How does a protein grip a surface crowded with positive charge? The site considered here was a largely helical face of a ribosomal subunit interface protein from Gammaproteobacteria, where long, flexible arginines surrounded a patch of phenylalanine, alanine and glycine. A partner had to accommodate charge and nonpolar surface side by side.

The target sequence: MHIEIQSRDQPLDTALRAHIERRLGFALGRFSNRINRVEVTLSNLNGPRGGVDQHCQIRVAAGRLPTLVVEETAAELGAAIDRAVDRCGRNLARQVSRERNFSRDAWPVGDASSI

The starting minibinder, 94 residues long: DEEEEEEEEELREEARLMREFGEEWLEQFKDLVEENGKGNRAAFREYFNEVASFLSSWISDLVEEFGDGSELIEEIEELAEEVLERMLEIAEEQ

Computed backbone of the complex, before any changes:
């Protein structure tokens, strides 16, 4: 899978890039053959402080599935990244599972299935 | 109740997914131990801690969404503990 990491408000150093790629491997690795692209965008929030100011967005394009988007904020950038990556992996796994069940359990045609 | 049955099916699917992640992590950990031998305990601990963190976050989110009172949640917690225990066994083997 192709991973692109963009940091809007601070430099992306080698250690942070390696951390993100390693966490994505734990979360998404079993789906790597299905994943076209993973885009990670890191930024700061500058508004009134509600206790968090680091933001991580992850977008996953996987075959014909709808683009998965996960966003997290936290006081520390590492925490925002870790939560976003973990949720991304679980949400993709759920999408893949629902795709298989939906295909096998054939959706009823039309509204006659109500009742 | 259909809503309760759907909830149970979702939790069983989560358990299946957690087993699949766990098997993948255990295989990767075996490779790590084989490549590095007993001398690289820091790498073993780092990998273990990352898996434990992922599992802890996963369980926390499930408890938030579904509540903590069901037998299925308890089974998922036990599954996560089993994955970590098996990793420790791998680290002790040669």
């Amino acid at each position: 899978m192709h991973i692109e990491i963009q940091s809007r408000d601070q430099p992306l150093d080698t250690a942070l890039r390696a951390h993100i790629e390693r966490r994505l491997g734990f979360a998404l690795g079993r789906f790597s053959n299905r994943i076209n692209r993973v885009e990670v965008t890191l930024s700061n929030l500058n508004g009134p402080r509600g206790g968090v100011d680091q933001h991580c967005q992850i977008r996953v394009a996987a075959g014909r599935l709808p683009t998965l988007v996960v966003e997290e904020t936290a006081a520390e950038l590492g925490a925002a990244i870790d939560r976003a990556v973990d949720r991304c992996g679980r949400n993709l796994a759920r999408q893949v599972s629902r795709e298989r069940n939906f295909s096998r359990d054939a959706w009823p045609v039309g509204d006659a299935s109500s009742i | 109740d259909e809503e309760e049955e759907e909830e149970e099916e979702e939790l069983r699917e989560e358990a299946r997914l957690m087993r699949e992640f766990g098997e993948e992590w255990l295989e990767q950990f075996k490779d790590l131990v084989e490549e590095n031998g007993k001398g690289n305990r820091a790498a073993f601990r780092e990998y273990f801690n990352e898996v434990a963190s992922f599992l802890s976050s996963w369980i926390s989110d499930l408890v938030e969404e579904f509540g903590d009172g069901s037998e299925l949640i308890e089974e998922i917690e036990e599954l996560a503990e089993e994955v970590l225990e098996r990793m420790l066994e791998i680290a002790e083997e040669q």

All structures and binding effects here were computed, so however plausible, they remain unmeasured predictions. The binder faced the site with its first two helices. Each candidate carried one mutation in the binder and was compared with the parent, the best design up to that point.

## Candidate 1: position 53

We begin on the second helix, with serine 53 to isoleucine. The serine only grazed the target's Arg23 and Asp86. Predicted binding was essentially unchanged, and the parent stayed. Isoleucine merely brushed the same residues, so its extra bulk apparently found little to pack against.

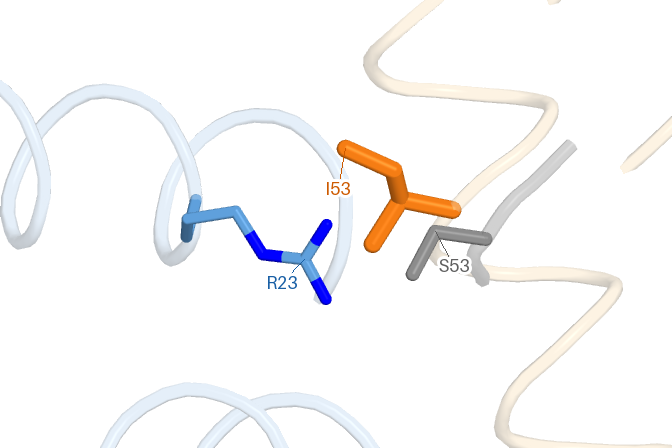
Serine 53 to isoleucine near Arg23, with the old side chain gray, the new one orange and target residues blue. Throughout, dashed lines are the polar contacts of just the one model drawn; the text goes by what most predictions agree on, which may be fewer bonds.

## Candidate 2: position 24

On the first helix, the mutation was glutamate 24 to histidine. The glutamate lay against the target's Arg30 without forming a salt bridge. The modelled interaction got stronger, and this became the parent. Histidine also packed on Arg30, and its flat ring may have offered the arginine a better surface.

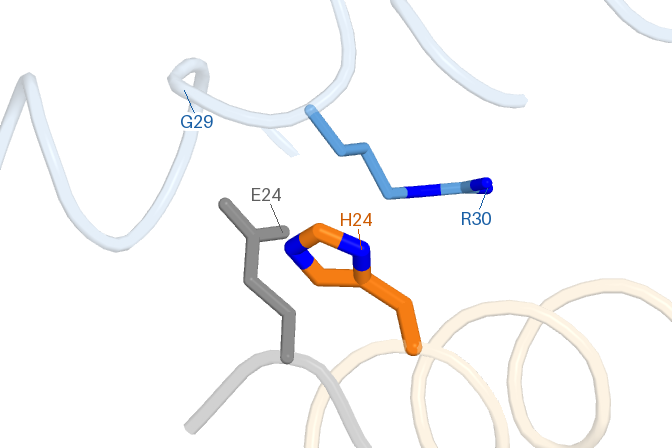
Glutamate 24 to histidine, beside the target's Gly29 and Arg30.

## Candidate 3: position 21

Next came phenylalanine 21 to isoleucine, replacing a ring that rested on the target's Arg30, Gly89 and Ala93. This was predicted to weaken binding greatly and was discarded. Isoleucine reached only Arg30, probably leaving the nonpolar patch uncovered. Elsewhere, the binder's Glu50 lost its salt bridge to Arg23, while its Glu13 gained a hydrogen bond to Asn101 and its Glu65 a salt bridge to Arg94, evidently too little to compensate.

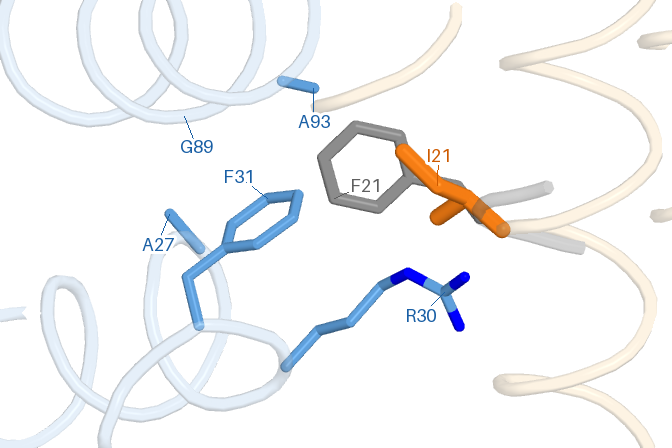
Phenylalanine 21 to isoleucine, among the target's Ala27, Arg30, Phe31, Gly89 and Ala93.

## Candidate 4: position 51

Valine 51 to alanine trimmed a second-helix side chain that packed against the target's Phe26. Predicted binding was improved, and the mutation was carried forward. Alanine made only light contact with that ring. Less contact hardly explains a gain, but the smaller residue may have let Phe26 settle more comfortably among the surrounding binder side chains.

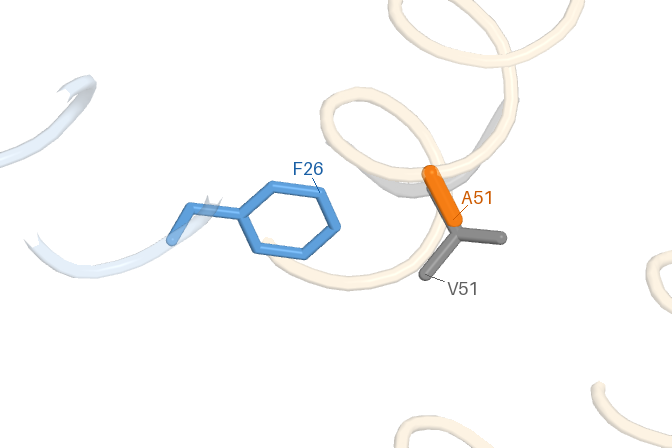
Valine 51 to alanine, next to the target's Phe26.

## Candidate 5: position 21

Phenylalanine 21 to lysine put a flexible, charged chain in place of the ring covering the target's Arg30, Gly89 and Ala93. The candidate was expected to be a much weaker binder and was dropped. It had no reliable placement on the target, so its contacts could not be read. Like isoleucine, lysine lacked a broad aromatic face, and its charge probably suited this arginine-flanked patch poorly.

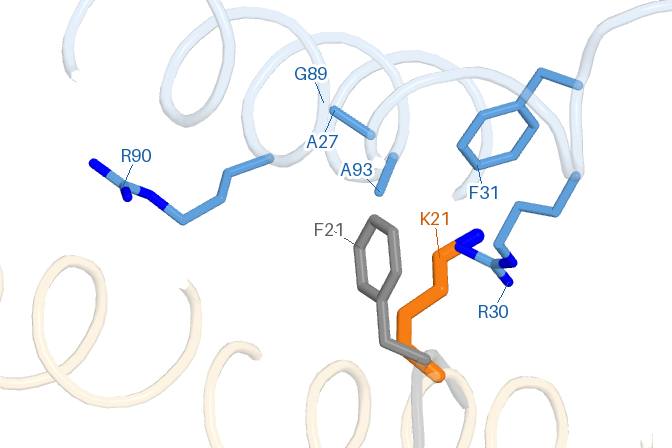
Phenylalanine 21 to lysine, superimposed on the parent's pose near the target's Arg30, Gly89 and Ala93.

## Candidate 6: position 46

Glutamate 46 to lysine reversed a second-helix charge that formed a salt bridge with the target's Arg22. The mutation was predicted to be tolerated, without displacing the parent. Lysine packed against Arg22 despite their like charges, and the binder's Glu50 lost its bridge to Arg23. The contacts did not explain why this cost so little, though water can screen charges at an interface's edge.

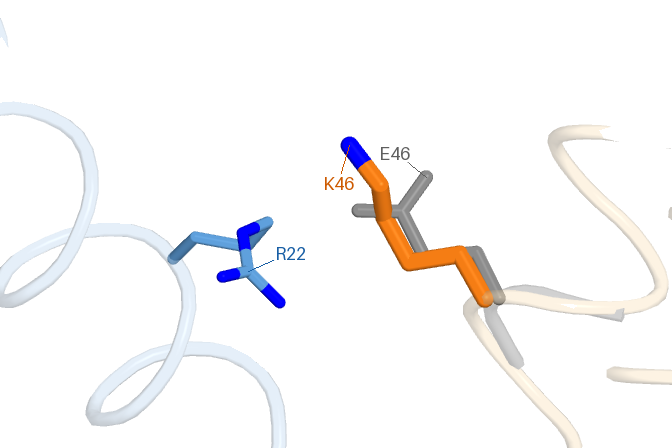
Glutamate 46 to lysine, alongside the target's Arg22.

## Candidate 7: position 51

With alanine 51 to tyrosine, a large ring replaced the methyl group that skimmed the target's Phe26. The modelled interaction got far weaker, so alanine remained. Tyrosine did pack on Phe26, but the order of preference, alanine over valine over tyrosine, suggested a tight space where bulk got in the way.

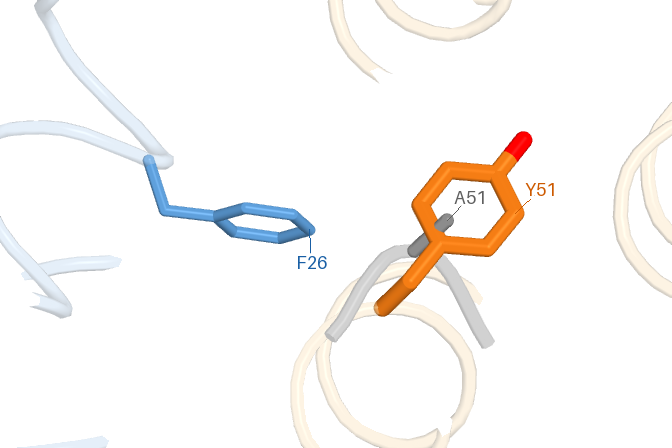
Alanine 51 to tyrosine, against the target's Phe26.

## Candidate 8: position 20

Glutamate 20 to arginine altered a first-helix residue that formed salt bridges with the target's Arg30 and Arg100. It was predicted to be severely damaging and was set aside. The binder adopted a different pose, with the new arginine just grazing the target's Ser32. Turning attraction into repulsion probably made the original arrangement unfavorable.

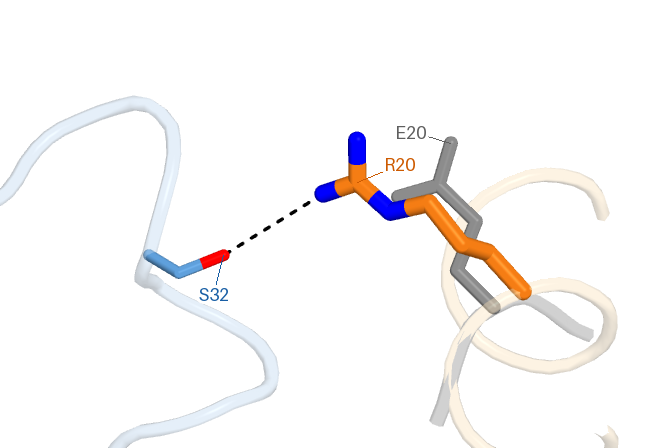
Glutamate 20 to arginine near the target's Ser32, with the parent overlaid on the new pose.

## Candidate 9: position 50

Glutamate 50 to aspartate shortened a second-helix acid that paired with the target's Arg22 and Arg23 and packed on Phe26. This was predicted to strengthen binding, making it the new parent. Aspartate preserved those interactions, and the binder's Ser57 gained a hydrogen bond to the target's Arg90. Perhaps the shorter chain held its charge in place with less flexibility to lose, or let the helix sit closer.

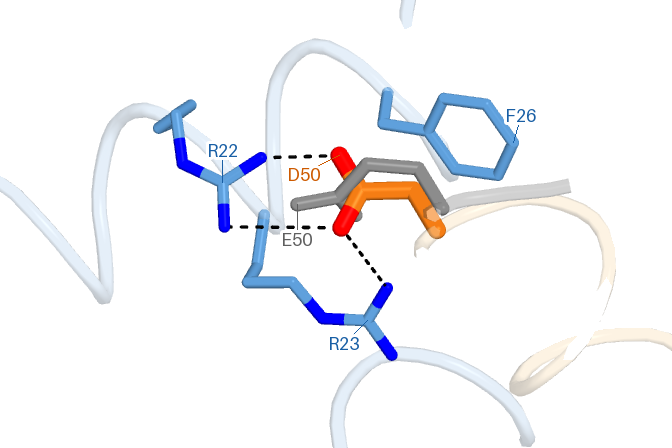
Glutamate 50 to aspartate, with the target's Arg22, Arg23 and Phe26.

## Candidate 10: position 14

Glutamate 14 to glutamine kept the shape but removed the charge of a first-helix residue salt-bridged to the target's Arg94. Predicted binding was sharply reduced, and the parent was retained. No trustworthy pose emerged, leaving the new contacts unknown, but the similarity in shape suggested that the negative charge mattered.

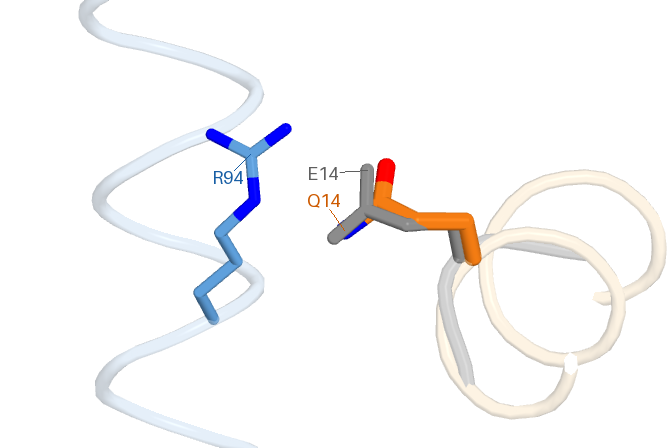
Glutamate 14 to glutamine, placed on the parent's pose beside the target's Arg94.

## Candidate 11: position 57

Serine 57 to asparagine enlarged the second-helix residue that hydrogen-bonded to the target's Arg90. The modelled interaction stayed about as strong, and serine was kept. Asparagine bonded to the target's Asp86 instead, apparently an even trade.

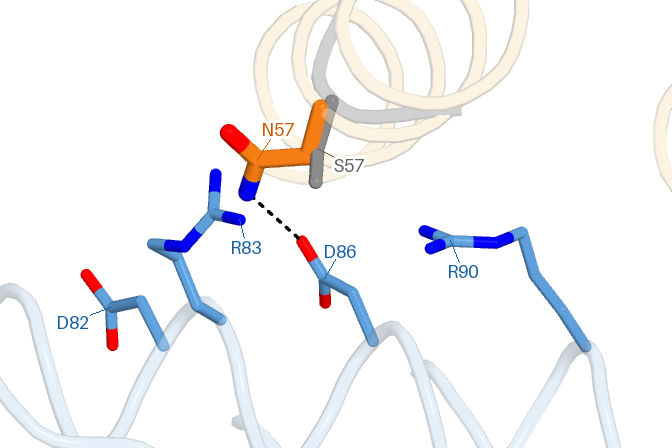
Serine 57 to asparagine, near the target's Asp82, Arg83, Asp86 and Arg90.

## Candidate 12: position 28

Glutamine 28 to glutamate added a negative charge at a first-helix position with no lasting target contact. Predicted binding was unchanged, as was the parent. The glutamate found no steady partner either, and was presumably too far from the arginines to help.

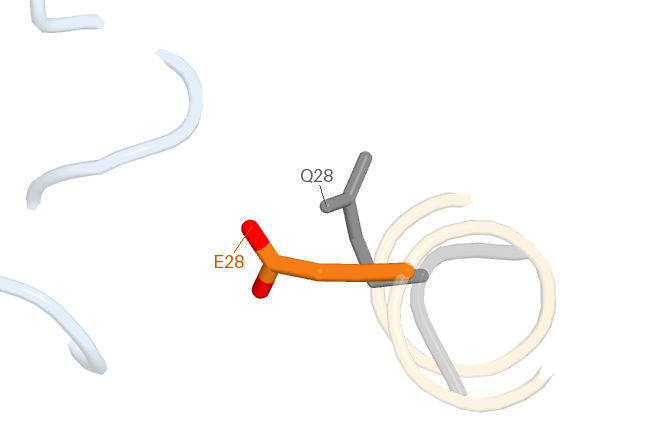
Glutamine 28 to glutamate, with no target residue close enough to be drawn.

## Candidate 13: position 60

Serine 60 to glutamate placed an acid on the second helix, where the serine had no consistent contact with the target. This was predicted to be neutral and was not adopted. Glutamate likewise formed no stable interaction, suggesting that extra negative charge achieved little without a partner.

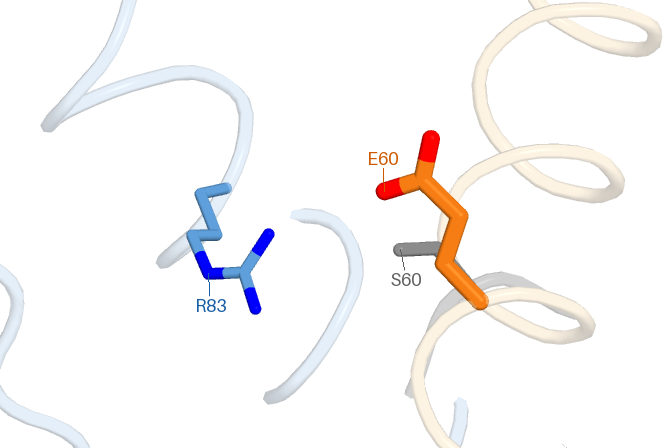
Serine 60 to glutamate, in the vicinity of the target's Arg83.

## Candidate 14: position 57

Serine 57 to tyrosine swapped the small hydroxyl side chain bonded to the target's Arg90 for an aromatic one. The candidate was expected to bind about as well as the parent, which stayed. Tyrosine packed on the target's Asp82 and Arg83, while the hydrogen bond disappeared and the binder's Phe54 lost touch with Gly89. As with asparagine, gains and losses seemed to cancel.

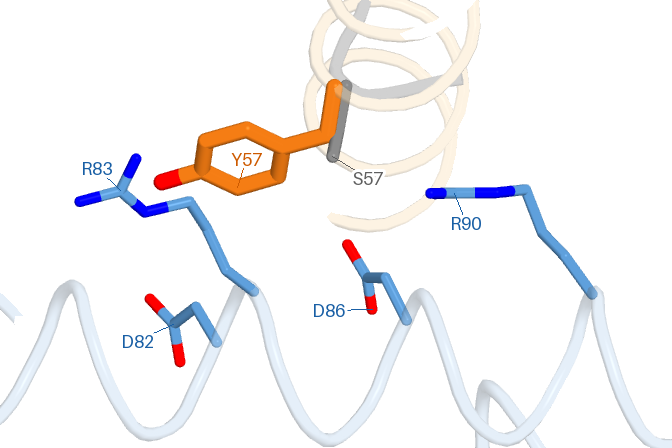
Serine 57 to tyrosine, with the target's Asp82, Arg83, Asp86 and Arg90.

## Candidate 15: position 14

Glutamate 14 to arginine inverted the charge that paired with the target's Arg94. The modelled interaction got weaker, and glutamate was retained. The new arginine sat near the like charge of Arg94, and the binder's Ser57 lost its bond to Arg90. However, the binder's Glu10 took over the salt bridge to Arg94, and its Phe21 gained packing on Arg90. That rearrangement may explain why the predicted loss was smaller than with glutamine.

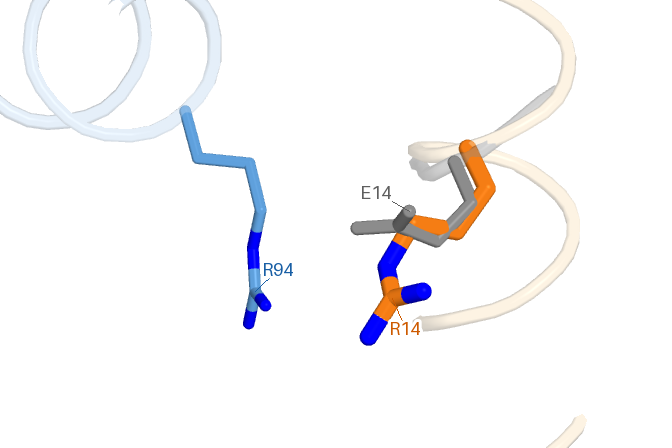
Glutamate 14 to arginine, facing the target's Arg94.

## Candidate 16: position 54

Phenylalanine 54 to histidine changed a second-helix ring that packed on the target's Phe26, Ala27, Asp86, Gly89 and Arg90. The mutation was predicted to weaken binding and was left behind. Histidine added a hydrogen bond to Asp86 and still packed on Phe26, Asp86 and Arg90, but no longer reached Ala27 or Gly89. The polar gain apparently could not repay the lost nonpolar coverage.

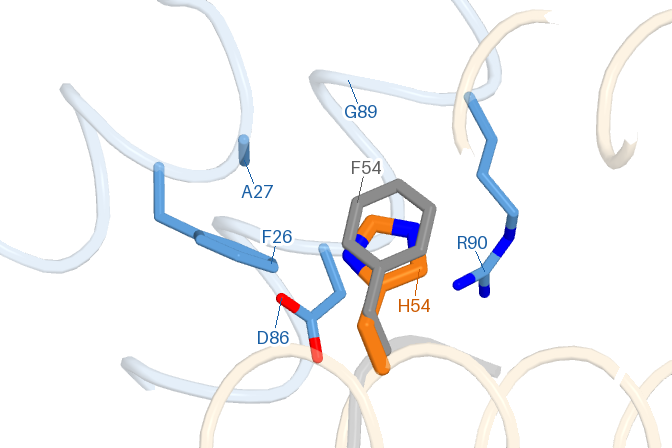
Phenylalanine 54 to histidine, surrounded by the target's Phe26, Ala27, Asp86, Gly89 and Arg90.

## What the predictions favored

The best design combined glutamate 24 to histidine, valine 51 to alanine and glutamate 50 to aspartate. It had a confidently modelled interface and was expected to be a much stronger binder than the starting design.

Its sequence: DEEEEEEEEELREEARLMREFGEHWLEQFKDLVEENGKGNRAAFREYFNDAASFLSSWISDLVEEFGDGSELIEEIEELAEEVLERMLEIAEEQ

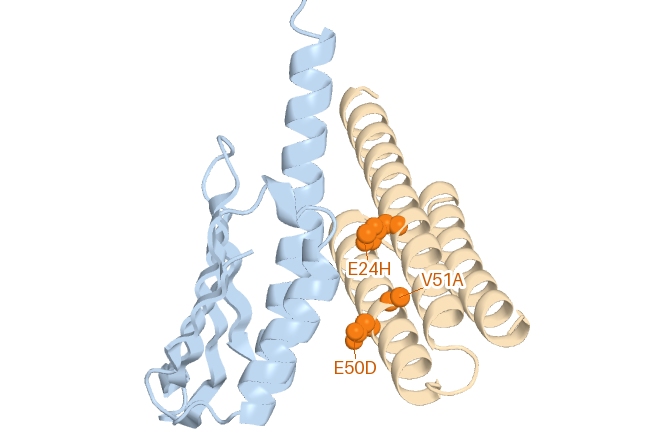
The whole final complex, with the target pale blue, the binder pale orange and side chains that differ from the start as orange spheres.

At the center, the predictions favored phenylalanine at binder positions 21 and 54, covering the target's Ala27, Gly89 and Ala93 and the neighboring arginines. Position 51 was best kept small beside the target's Phe26, and position 24 favored histidine over glutamate against Arg30. The binder's Leu17, Trp25, Tyr47 and Trp58 added packing, and its Asp61 paired with Arg90, but none of these was varied.

Around that center, the predictions favored acids with specific partners: the binder's Glu14 for the target's Arg94, Glu20 for Arg30 and Arg100, and the short Asp50 for Arg22 and Arg23. Binder positions 46, 53 and 57 were permissive, and unpaired acids at 28 and 60 brought no predicted benefit. The changes to avoid were shrinking or adding polarity to the central rings, crowding position 51, and giving up the negative charge at 14 or 20.